# Fitting an antibody to an acidic helix of a DUF4279 protein

How can a binder cover a surface whose side chains would rather stay in water? That was the chemical problem posed by our target, a DUF4279 domain-containing protein from Alphaproteobacteria. Its site, a helix with neighboring loops, mixed glutamates with small hydroxyl groups and hydrophobic patches, and burying a glutamate is costly unless something replaces the water around it. All structures and binding effects here were computed, not measured.

The target sequence: MVEVRFTAASLRIIGEDLNVEEITSLLEVAPHRAMNKGDVEERPNGQKVVSRTGIWSRKVDRSSPANLDAQIAELLEPLPQNLSVWQLLTKRFRTEVFCGAFMLEGNEGLGLNPETLLALGSRGIALELDIYGPERTDHIAPLPHEFN

The starting antibody Fv: VH: DVQLQESGPSLVKPSQTLSLTCSVTGDSIKDGLWSWIRKFPGNRLEYMGYVNYNGNTKYNPSLKSRISITRDTSKNQYYLDLNSVTTEDTATYYCANSVFIYWGQGTLVTVSA VL: DIVLTQSPATLSVTPGNSVSLSCRASQSVDQALHWYQQKSHESPRLLIKAADILESGIPSRFSGSGSGTDFTLSINSVETEDFGMYFCQQMKKSPLTFGGGTKLEIK

The two are predicted to dock like this:
């Protein structure tokens, strides 16, 4: 089986009432990106964007070859194991691991170990996948999807 | 092993700018949020604001026209500037990390003529 | 701003007895409330986060409860090192605010 080209993973906590200081204190780690609703962020191009929601996130390095199990374990390792913390967060906020999967082949699999599924499930963390197919190199016509 | 330490003058005259430095060891200020808190005579605490990982700030609205929090990641230091001080700004000033676990020892700043 | 009212202002207790300290918010802060201890000439020390989560390294005789507007810090069998000031802090809405404190002193 051909491996997924690479995977990216981040933990996100999202909600309009989110307070960045609260989430940071509960999770005991610094965010890589965090904004309250209404905060202004200046993009590299100088554009100012007002955040429409509260967000707190951490990410890990991309993995090539794909290794989402290891990436999710790395995301969770510095975070509390106390499920009461996670129950508090998931009751109030959308809590998810957001994953990008970039495929090498049009027909290939991506799996998660039972331990990974349990770690997410016991914490109430949703898994969100954004799956990108392989680049097309046929510049004449795309193949119909029914032929794989 | 994370330590924060405030430094700066202990006496400032009214109308001047109060300037303090927080020196951080054992952790990098490139990540997270870095805060200033002050304690007035009579034990009232006030959260003043923070500077975050990308240099953005958030200030208590009661101070927004007078306060500036900045950082120098090459020195692993962040700073408080409070303009146009009055005797009502006499307080013990603390720096604290983003999880409020590590605090500096505090520095008393007296504003008097 | 969310106002936190702590009561009593001073609480005198004989070591070995148990006490409860109150913090009341002017509007709901859900469970976004921390408790700190501050002894003479020391920085604040985080005891409880999110109303009822004990911070690592804090003795189990400390506990917290409450949600919404009414919060309690309990100390079971007060020890001599527990005397000092206790503050609550809300983290629901900016600006973050503190209560006025409760002084715990020896009776």
């Amino acid at each position: 089986m051909v491996e997924v080209r690479f995977t990216a993973a981040s933990l996100r906590i999202i909600g309009e009432d989110l307070n960045v200081e609260e989430i940071t204190s509960l999770l005991e780690v610094a965010p890589h990106r965090a904004m309250n609703k209404g905060d202004v962020e200046e993009r590299p191009n100088g554009q100012k964007v007002v955040s429409r929601t509260g967000i707190w996130s951490r990410k890990v390095d991309r993995s090539s070859p794909a290794n989402l199990d290891a990436q999710i374990a790395e995301l969770l390792e510095p975070l509390p194991q106390n499920l009461s913390v996670w129950q508090l967060l998931t009751k109030r906020f959308r809590t998810e691991v957001f994953c990008g999967a970039f495929m090498l082949e049009g027909n290939e699999g991506l799996g998660l170990n039972p331990e990974t599924l349990l770690a997410l499930g016991s914490r109430g963390i949703a898994l969100e996948l954004d799956i990108y197919g392989p680049e097309r190199t046929d510049h004449i016509a795309p193949l119909p999807h029914e032929f794989n | 092993d994370v330590q924060l330490q405030e430094s700066g003058p202990s006496l400032v005259k009214p109308s001047q700018t109060l300037s303090l430095t927080c020196s951080v060891t054992g952790d990098s200020i490139k990540d997270g949020l870095w805060s200033w808190i002050r304690k007035f005579p009579g034990n009232r605490l006030e959260y003043m604001g923070y500077v975050n990982y990308n240099g953005n700030t958030k200030y208590n609205p009661s101070l927004k026209s007078r306060i500036s929090i900045t950082r120098d990641t090459s020195k692993n230091q962040y700073y408080l500037d409070l303009n146009s001080v009055t005797t009502e700004d006499t307080a013990t000033y603390y720096c604290a990390n983003s999880v409020f676990i590590y605090w500096g020892q505090g520095t008393l700043v007296t504003v008097s003529a | 701003d969310i106002v936190l009212t702590q009561s009593p202002a001073t609480l005198s207790v004989t070591p070995g007895n148990s006490v409860s300290l109150s913090c009341r918010a002017s509007q709901s802060v859900d469970q976004a409330l921390h408790w700190y201890q501050q002894k003479s000439h020391e920085s604040p020390r985080l005891l409880i986060k999110a109303a009822d989560i004990l911070e690592s390294g804090i003795p189990s005789r400390f506990s917290g409860s409450g949600s919404g507007t009414d919060f309690t810090l309990s100390i079971n069998s007060v020890e001599t090192e527990d005397f000092g000031m206790y503050f609550c802090q809300q983290m629901k809405k900016s600006p973050l605010t503190f209560g006025g404190g409760t002084k715990l002193e020896i009776k």

Binder residues are labelled heavy or light and numbered sequentially along each chain, rather than by an antibody scheme. At the start, heavy Y50 and light L96 lay against target E21, light H34 hydrogen-bonded to target S25, and light K49 formed a salt bridge with target E28. Each mutant was built on, and compared with, the best design so far, which we will call the template.

## Heavy Y50→N / heavy K58→Y / light A50→P

This mutant was predicted to bind far less tightly than the template. Heavy Y50 had rested against target E21, while heavy K58 only grazed target N36 and light A50 brushed target L26 and L88. The mutant could not be placed reliably, so we can only suspect the missing aromatic ring or a loop distorted by proline.

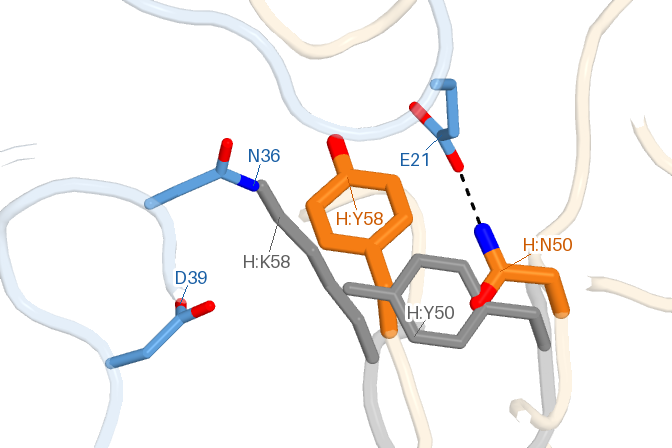
Heavy Y50→N / heavy K58→Y near target E21, N36 and D39, with old side chains gray, new ones orange and target residues blue. Each close-up shows one of several predicted models, with close polar atoms joined by dashes; the discussion ignores those that don't recur across predictions.

## Heavy L33→N / heavy S98→Y

The prediction here was a probably worse binder. Heavy Y98 reached target T24 and V29, where serine had offered little. But heavy N33 gave up the leucine's packing against target V20 and P31, which suggested that a polar amide suited that hydrophobic patch poorly.

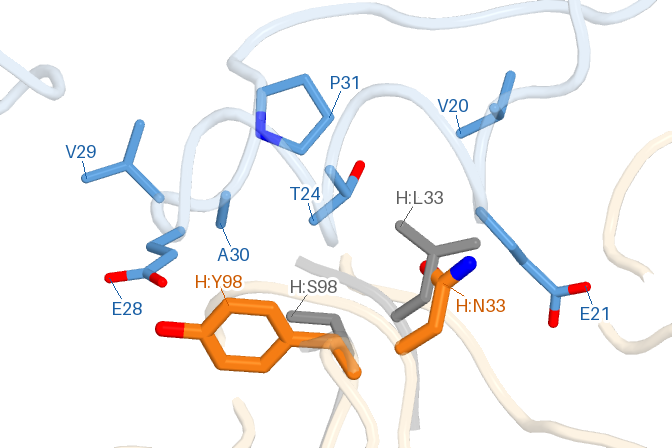
Heavy L33→N / heavy S98→Y with target V20, T24, V29 and P31.

## Heavy S98→K / heavy V99→H

These changes were classed as strongly reducing predicted affinity. Heavy K98 found no acidic partner and merely skimmed target S25. Heavy H99 kept the valine's contacts with target T24 and E28 but lost S25, as did light M91. Perhaps the larger side chains kept the helix from settling between the chains.

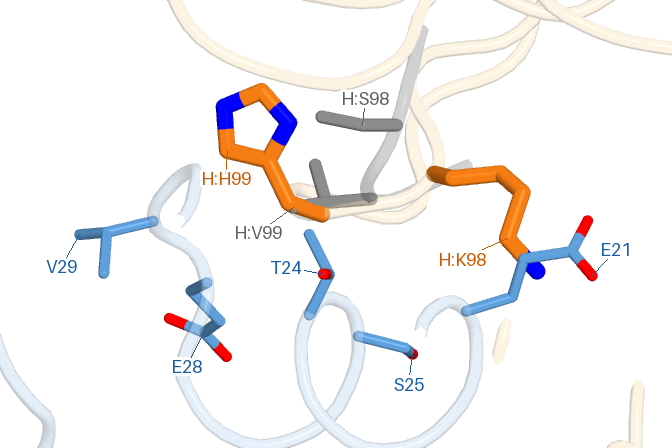
Heavy S98→K / heavy V99→H with target T24, S25 and E28.

## Heavy S98→F / light A32→D

This variant was expected to hold the target much more weakly than the template did. Heavy S98 had sat at the edge of target E21, T24 and S25, and light A32 against target E22. No dependable structure emerged, though a carboxylate beside E22 could have been repelled, and the phenylalanine may have been too bulky.

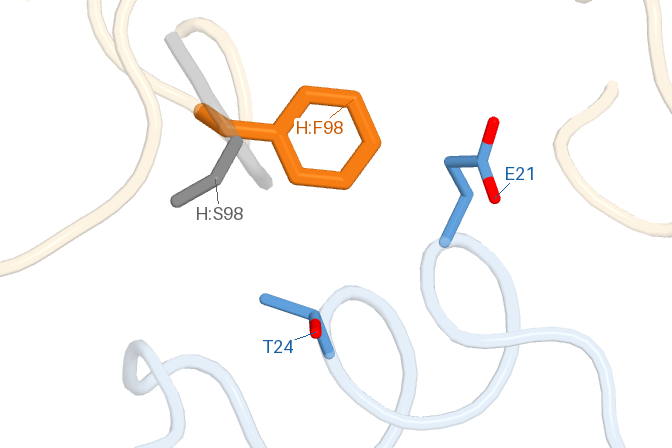
Heavy S98→F with target E21 and T24.

## Heavy V99→T / light M91→L

The modelled complex was tighter, and this mutant became the template. Heavy T99 stayed against target E28 and made a backbone hydrogen bond to S25, where valine had simply packed. Light L91 retained the methionine's contacts with target E21 and E22, though not S25, and heavy Y50 gained target V20. These modest changes of shape may have seated the helix better, but neither was tested alone.

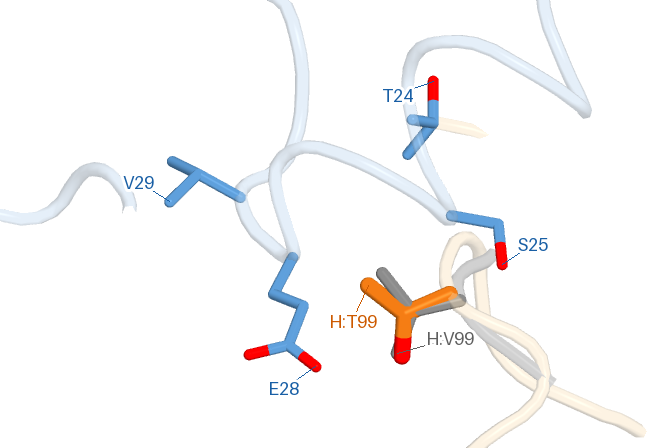
Heavy V99→T with target T24, S25, E28 and V29.

## Heavy G32→V / heavy Y50→H

By prediction, this was probably a poorer binder. Heavy V32 met target A30 more fully than glycine had, and heavy H50 added a hydrogen bond to target E21. However, the tyrosine's contact with target V20 disappeared, and heavy F100 left E21. The new bond apparently did not repay the lost packing, or the loop needed its flexible glycine.

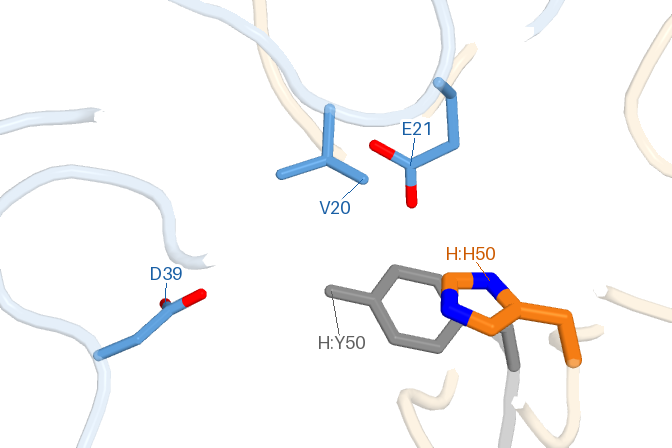
Heavy Y50→H with target V20, E21 and D39.

## Heavy S98→D / light A50→L / light L96→I

Computed affinity fell sharply. In the template, heavy S98 lay against target T24, light L96 against target E21, and light A50 near target L26 and L88. The mutant's placement was too uncertain to read contacts from, although adding an acid beside an acidic helix was a plausible liability.

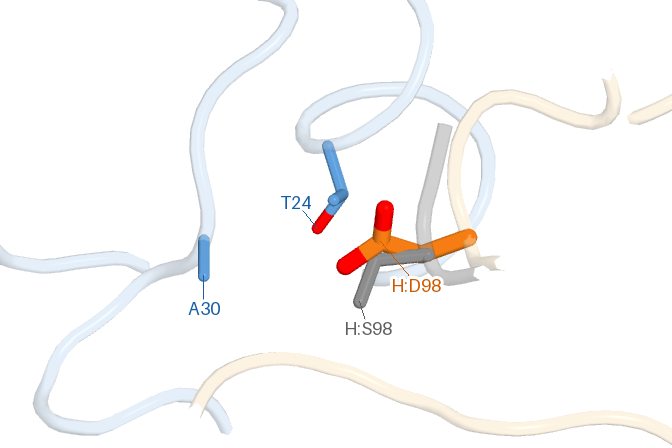
Heavy S98→D with target T24 and A30.

## Heavy Y53→R / heavy F100→L

This variant was predicted to bind less tightly than the template. Heavy Y53 had lain along target H32 and R33 and hydrogen-bonded to the A34 backbone; arginine only brushed H32, possibly repelled by R33. Heavy L100 lost the phenylalanine's contact with target E21, and heavy L33 shifted from target P31 to E21.

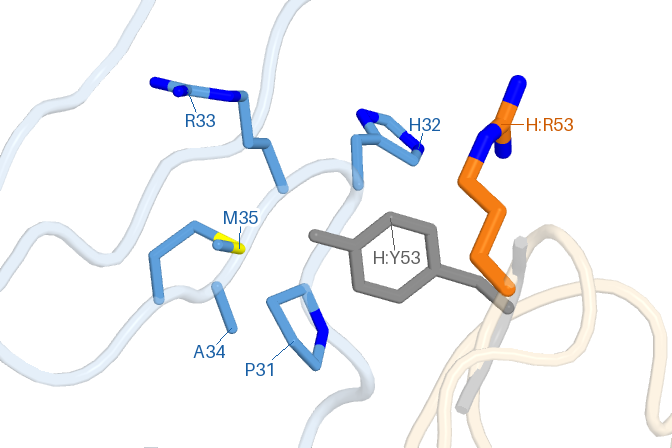
Heavy Y53→R with target P31, H32, R33 and A34.

## Heavy L33→Y / light A50→F / light E55→L

The complex was computed to be far weaker than the template's. Yet heavy Y33 extended from target P31 to V20 and T24, light F50 reached target E22, S25 and L26, and light L55 removed a like charge near target E28.

The costs appeared elsewhere: heavy T99 lost its backbone bond to target S25, heavy Y50 left target V20, and heavy F100 left target E21. The added bulk may have bought local contact by displacing the rest of the interface.

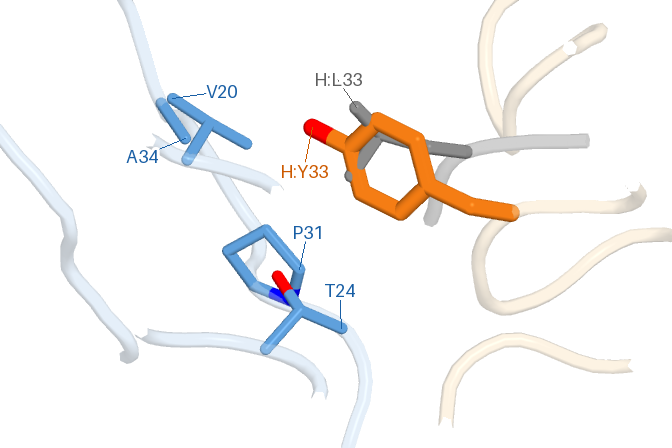
Heavy L33→Y with target V20, T24, P31 and A34.

## Heavy N54→R / heavy T99→S

The prediction was a probably neutral change, so the template stayed. Heavy R54 turned a faint contact with target E41 into a salt bridge, and heavy L33 moved from target P31 to E21. Heavy S99 preserved the backbone bond to target S25 and the contact with E28, suggesting that neither needed the threonine's methyl group. The bridge brought no evident net gain, perhaps because water competed for both charges.

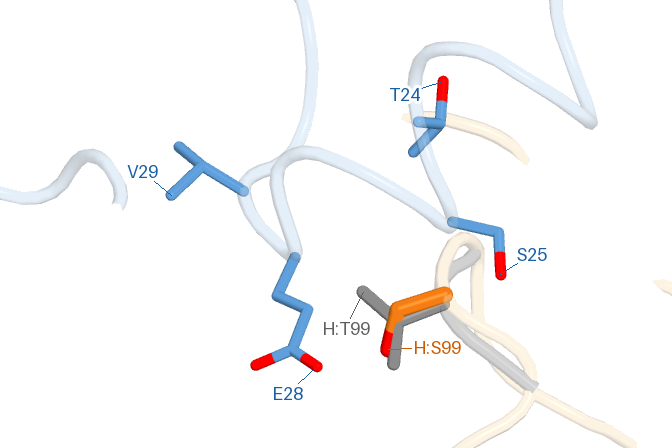
Heavy T99→S with target T24, S25, E28 and V29.

## Light K49→L / light L91→N

This mutant fell into the strongly affinity-reducing class, as modelled. Light K49, a framework residue, had paired with target E28 and hydrogen-bonded to the L26 backbone, and a leucine side chain could do neither. Light L91 had covered target E21 and E22. With no trustworthy arrangement for the mutant, either change could have been responsible.

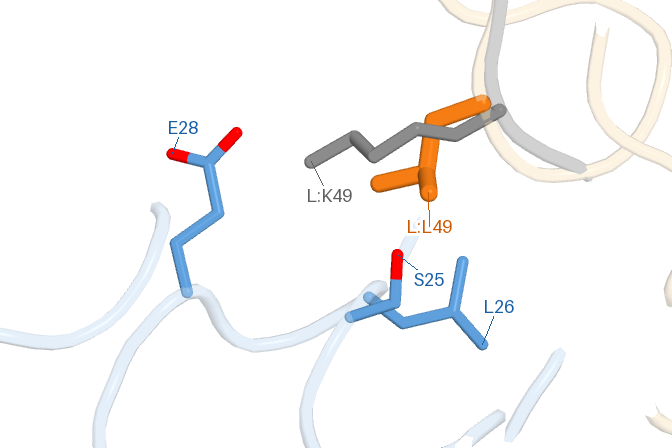
Light K49→L, laid onto the earlier design's pose, with target S25, L26 and E28.

## Heavy F100→K / heavy I101→H

This variant was expected to bind more tightly, and both changes entered the template. Heavy F100 had faced target E21, whereas lysine lay along target E28 and hydrogen-bonded to its backbone. Heavy H101 kept the isoleucine's contact with E28 and added packing against target S25 and a bond to its backbone.

Heavy K58 also gained a salt bridge with target E21, while some packing, including heavy L33 against target P31, was lost. Supplying donors to the target's backbone plausibly outweighed those losses.

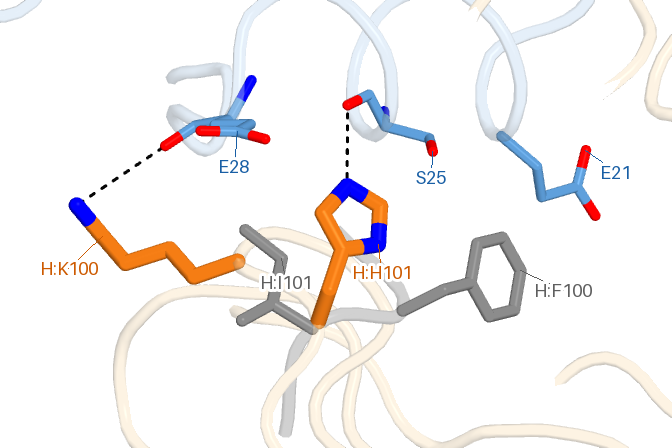
Heavy F100→K / heavy I101→H with target E21, S25 and E28.

## Heavy H101→K / light A50→W

The predicted complex was much less tight than the template's. Heavy K101 made no lasting contact, surrendering the histidine's hold on target S25 and E28. Light W50 spread over target E22, L26, L88 and L89 and hydrogen-bonded to E22, but neighboring light K49 lost its bond to the target L26 backbone. Those backbone bonds may have mattered more than the added surface.

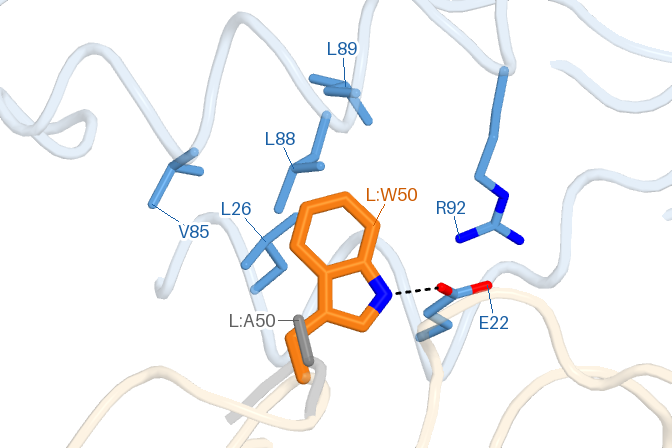
Light A50→W with target E22, L26, L88 and L89.

## Heavy L33→F / heavy Y53→Q / light D30→Y

Modelling marked this as probably a better binder, and it became the template. Heavy L33 had been touching target E21 and T24; phenylalanine covered V20, T24 and P31, a sensible match for a nonpolar ring. Heavy Q53 kept the tyrosine's contact with target P31 and added a bond to its backbone.

Light Y30 replaced a salt bridge to target R92 with packing, light K92 no longer sat close to that arginine, and light L91 gained a backbone hydrogen bond to target N19. Heavy K58 lost its bridge to target E21. Better fit seemed to compensate for lost charge pairs, though no single change could take the credit.

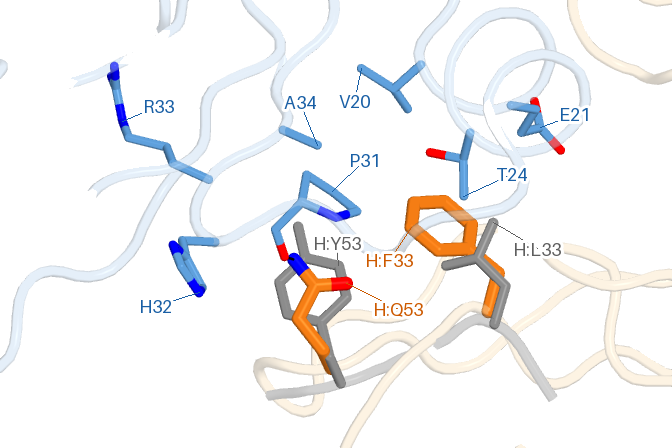
Heavy L33→F / heavy Y53→Q with target V20, E21, T24 and P31.

## Light S94→A / light L96→V

These changes were predicted to be affinity-neutral and were not kept. Light A94 lost the serine's hydrogen bond to target E21, while light V96 lay against E21 as leucine had. Heavy Y47 gained a bond to the same glutamate, which may have covered the loss.

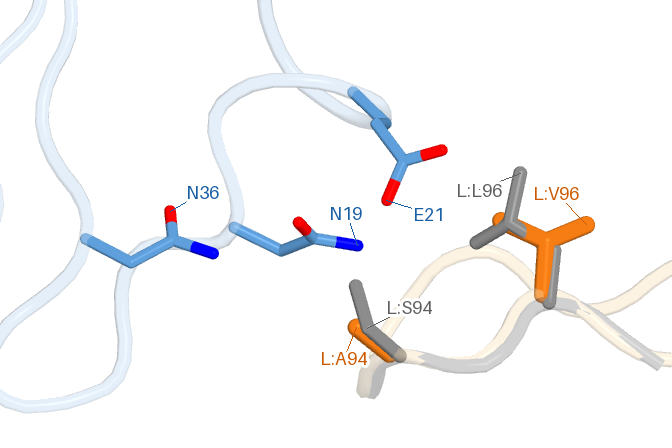
Light S94→A / light L96→V with target N19, E21 and N36.

## Heavy D31→N / light K93→R

This variant was computed to bind about as tightly as the template, which was retained. Before and after, heavy position 31 only grazed target A30, and light position 93 only grazed target N19. Both were presumably too peripheral for such mild changes to register.

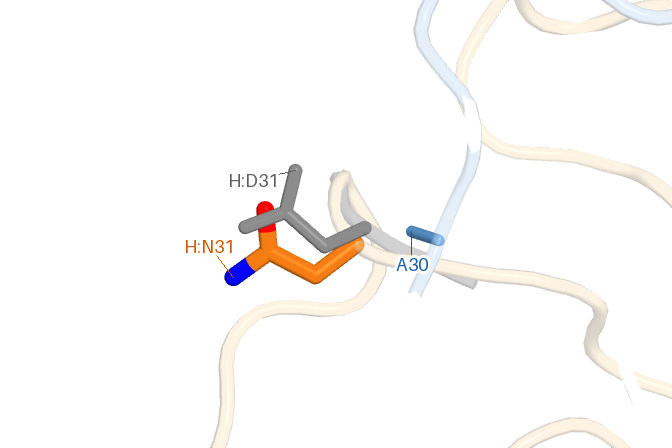
Heavy D31→N with target A30.

## Light S94→T / light L96→Y

The modelled complex was far weaker, and the template stood. Light Y96 kept contact with target E21 and hydrogen-bonded to N19, but light T94 lost the serine's bond to E21. Also gone were the bonds from light L91 to target N19 and from heavy H101 to target E28, along with the packing of heavy Q53 against target P31. Since the mutant carrying light A94 had tolerated losing the serine's bond, crowding seemed the likelier cause.

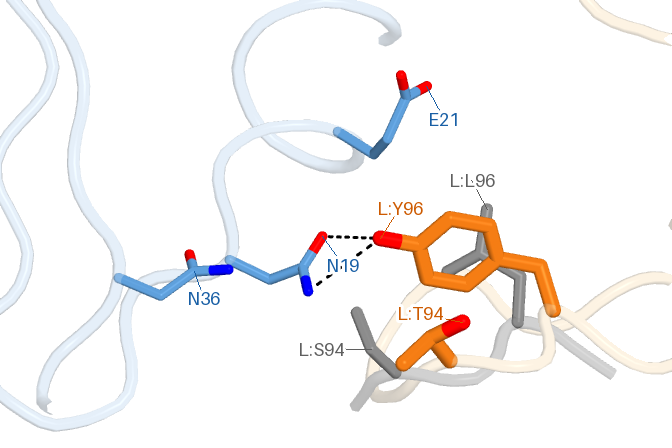
Light S94→T / light L96→Y with target N19, E21 and N36.

## The resulting design and what the predictions favored

The best design carried heavy L33→F / heavy Y53→Q / heavy V99→T / heavy F100→K / heavy I101→H / light D30→Y / light M91→L. It was predicted to bind far better than the starting antibody, with a confidently modelled interface.

Its sequence: VH: DVQLQESGPSLVKPSQTLSLTCSVTGDSIKDGFWSWIRKFPGNRLEYMGYVNQNGNTKYNPSLKSRISITRDTSKNQYYLDLNSVTTEDTATYYCANSTKHYWGQGTLVTVSA VL: DIVLTQSPATLSVTPGNSVSLSCRASQSVYQALHWYQQKSHESPRLLIKAADILESGIPSRFSGSGSGTDFTLSINSVETEDFGMYFCQQLKKSPLTFGGGTKLEIK

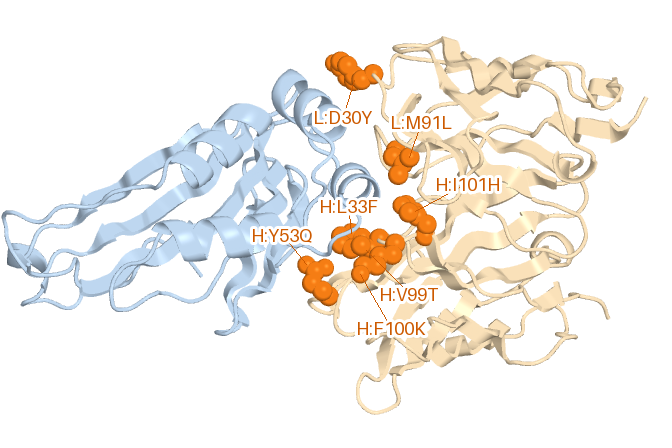
The whole final complex, with the target pale blue, the binder pale orange and side chains that differ from the start as orange spheres.

So what did this target want? The predictions favored hydrogen-bond donors and positive charge around target S25 to E28: histidine at heavy 101 and light 34, and lysine at heavy 100 and light 49, beside a small threonine or serine at heavy 99. They favored phenylalanine at heavy 33 over target V20 and P31, with glutamine at heavy 53 reaching the P31 backbone. Around target E21 and E22, they favored tyrosine at heavy 50, leucine at light 91, and leucine or valine at light 96, while tyrosine at light 30 could cover target R92.

They argued against replacing the small residues at heavy 98 and light 50, adding acids beside the helix, stripping the charge from light 49, or placing a ring at light 96. Because changes always came in groups, each preference remained an inference. Overall, the predictions favored side chains that added contact while preserving the surrounding backbone hydrogen bonds.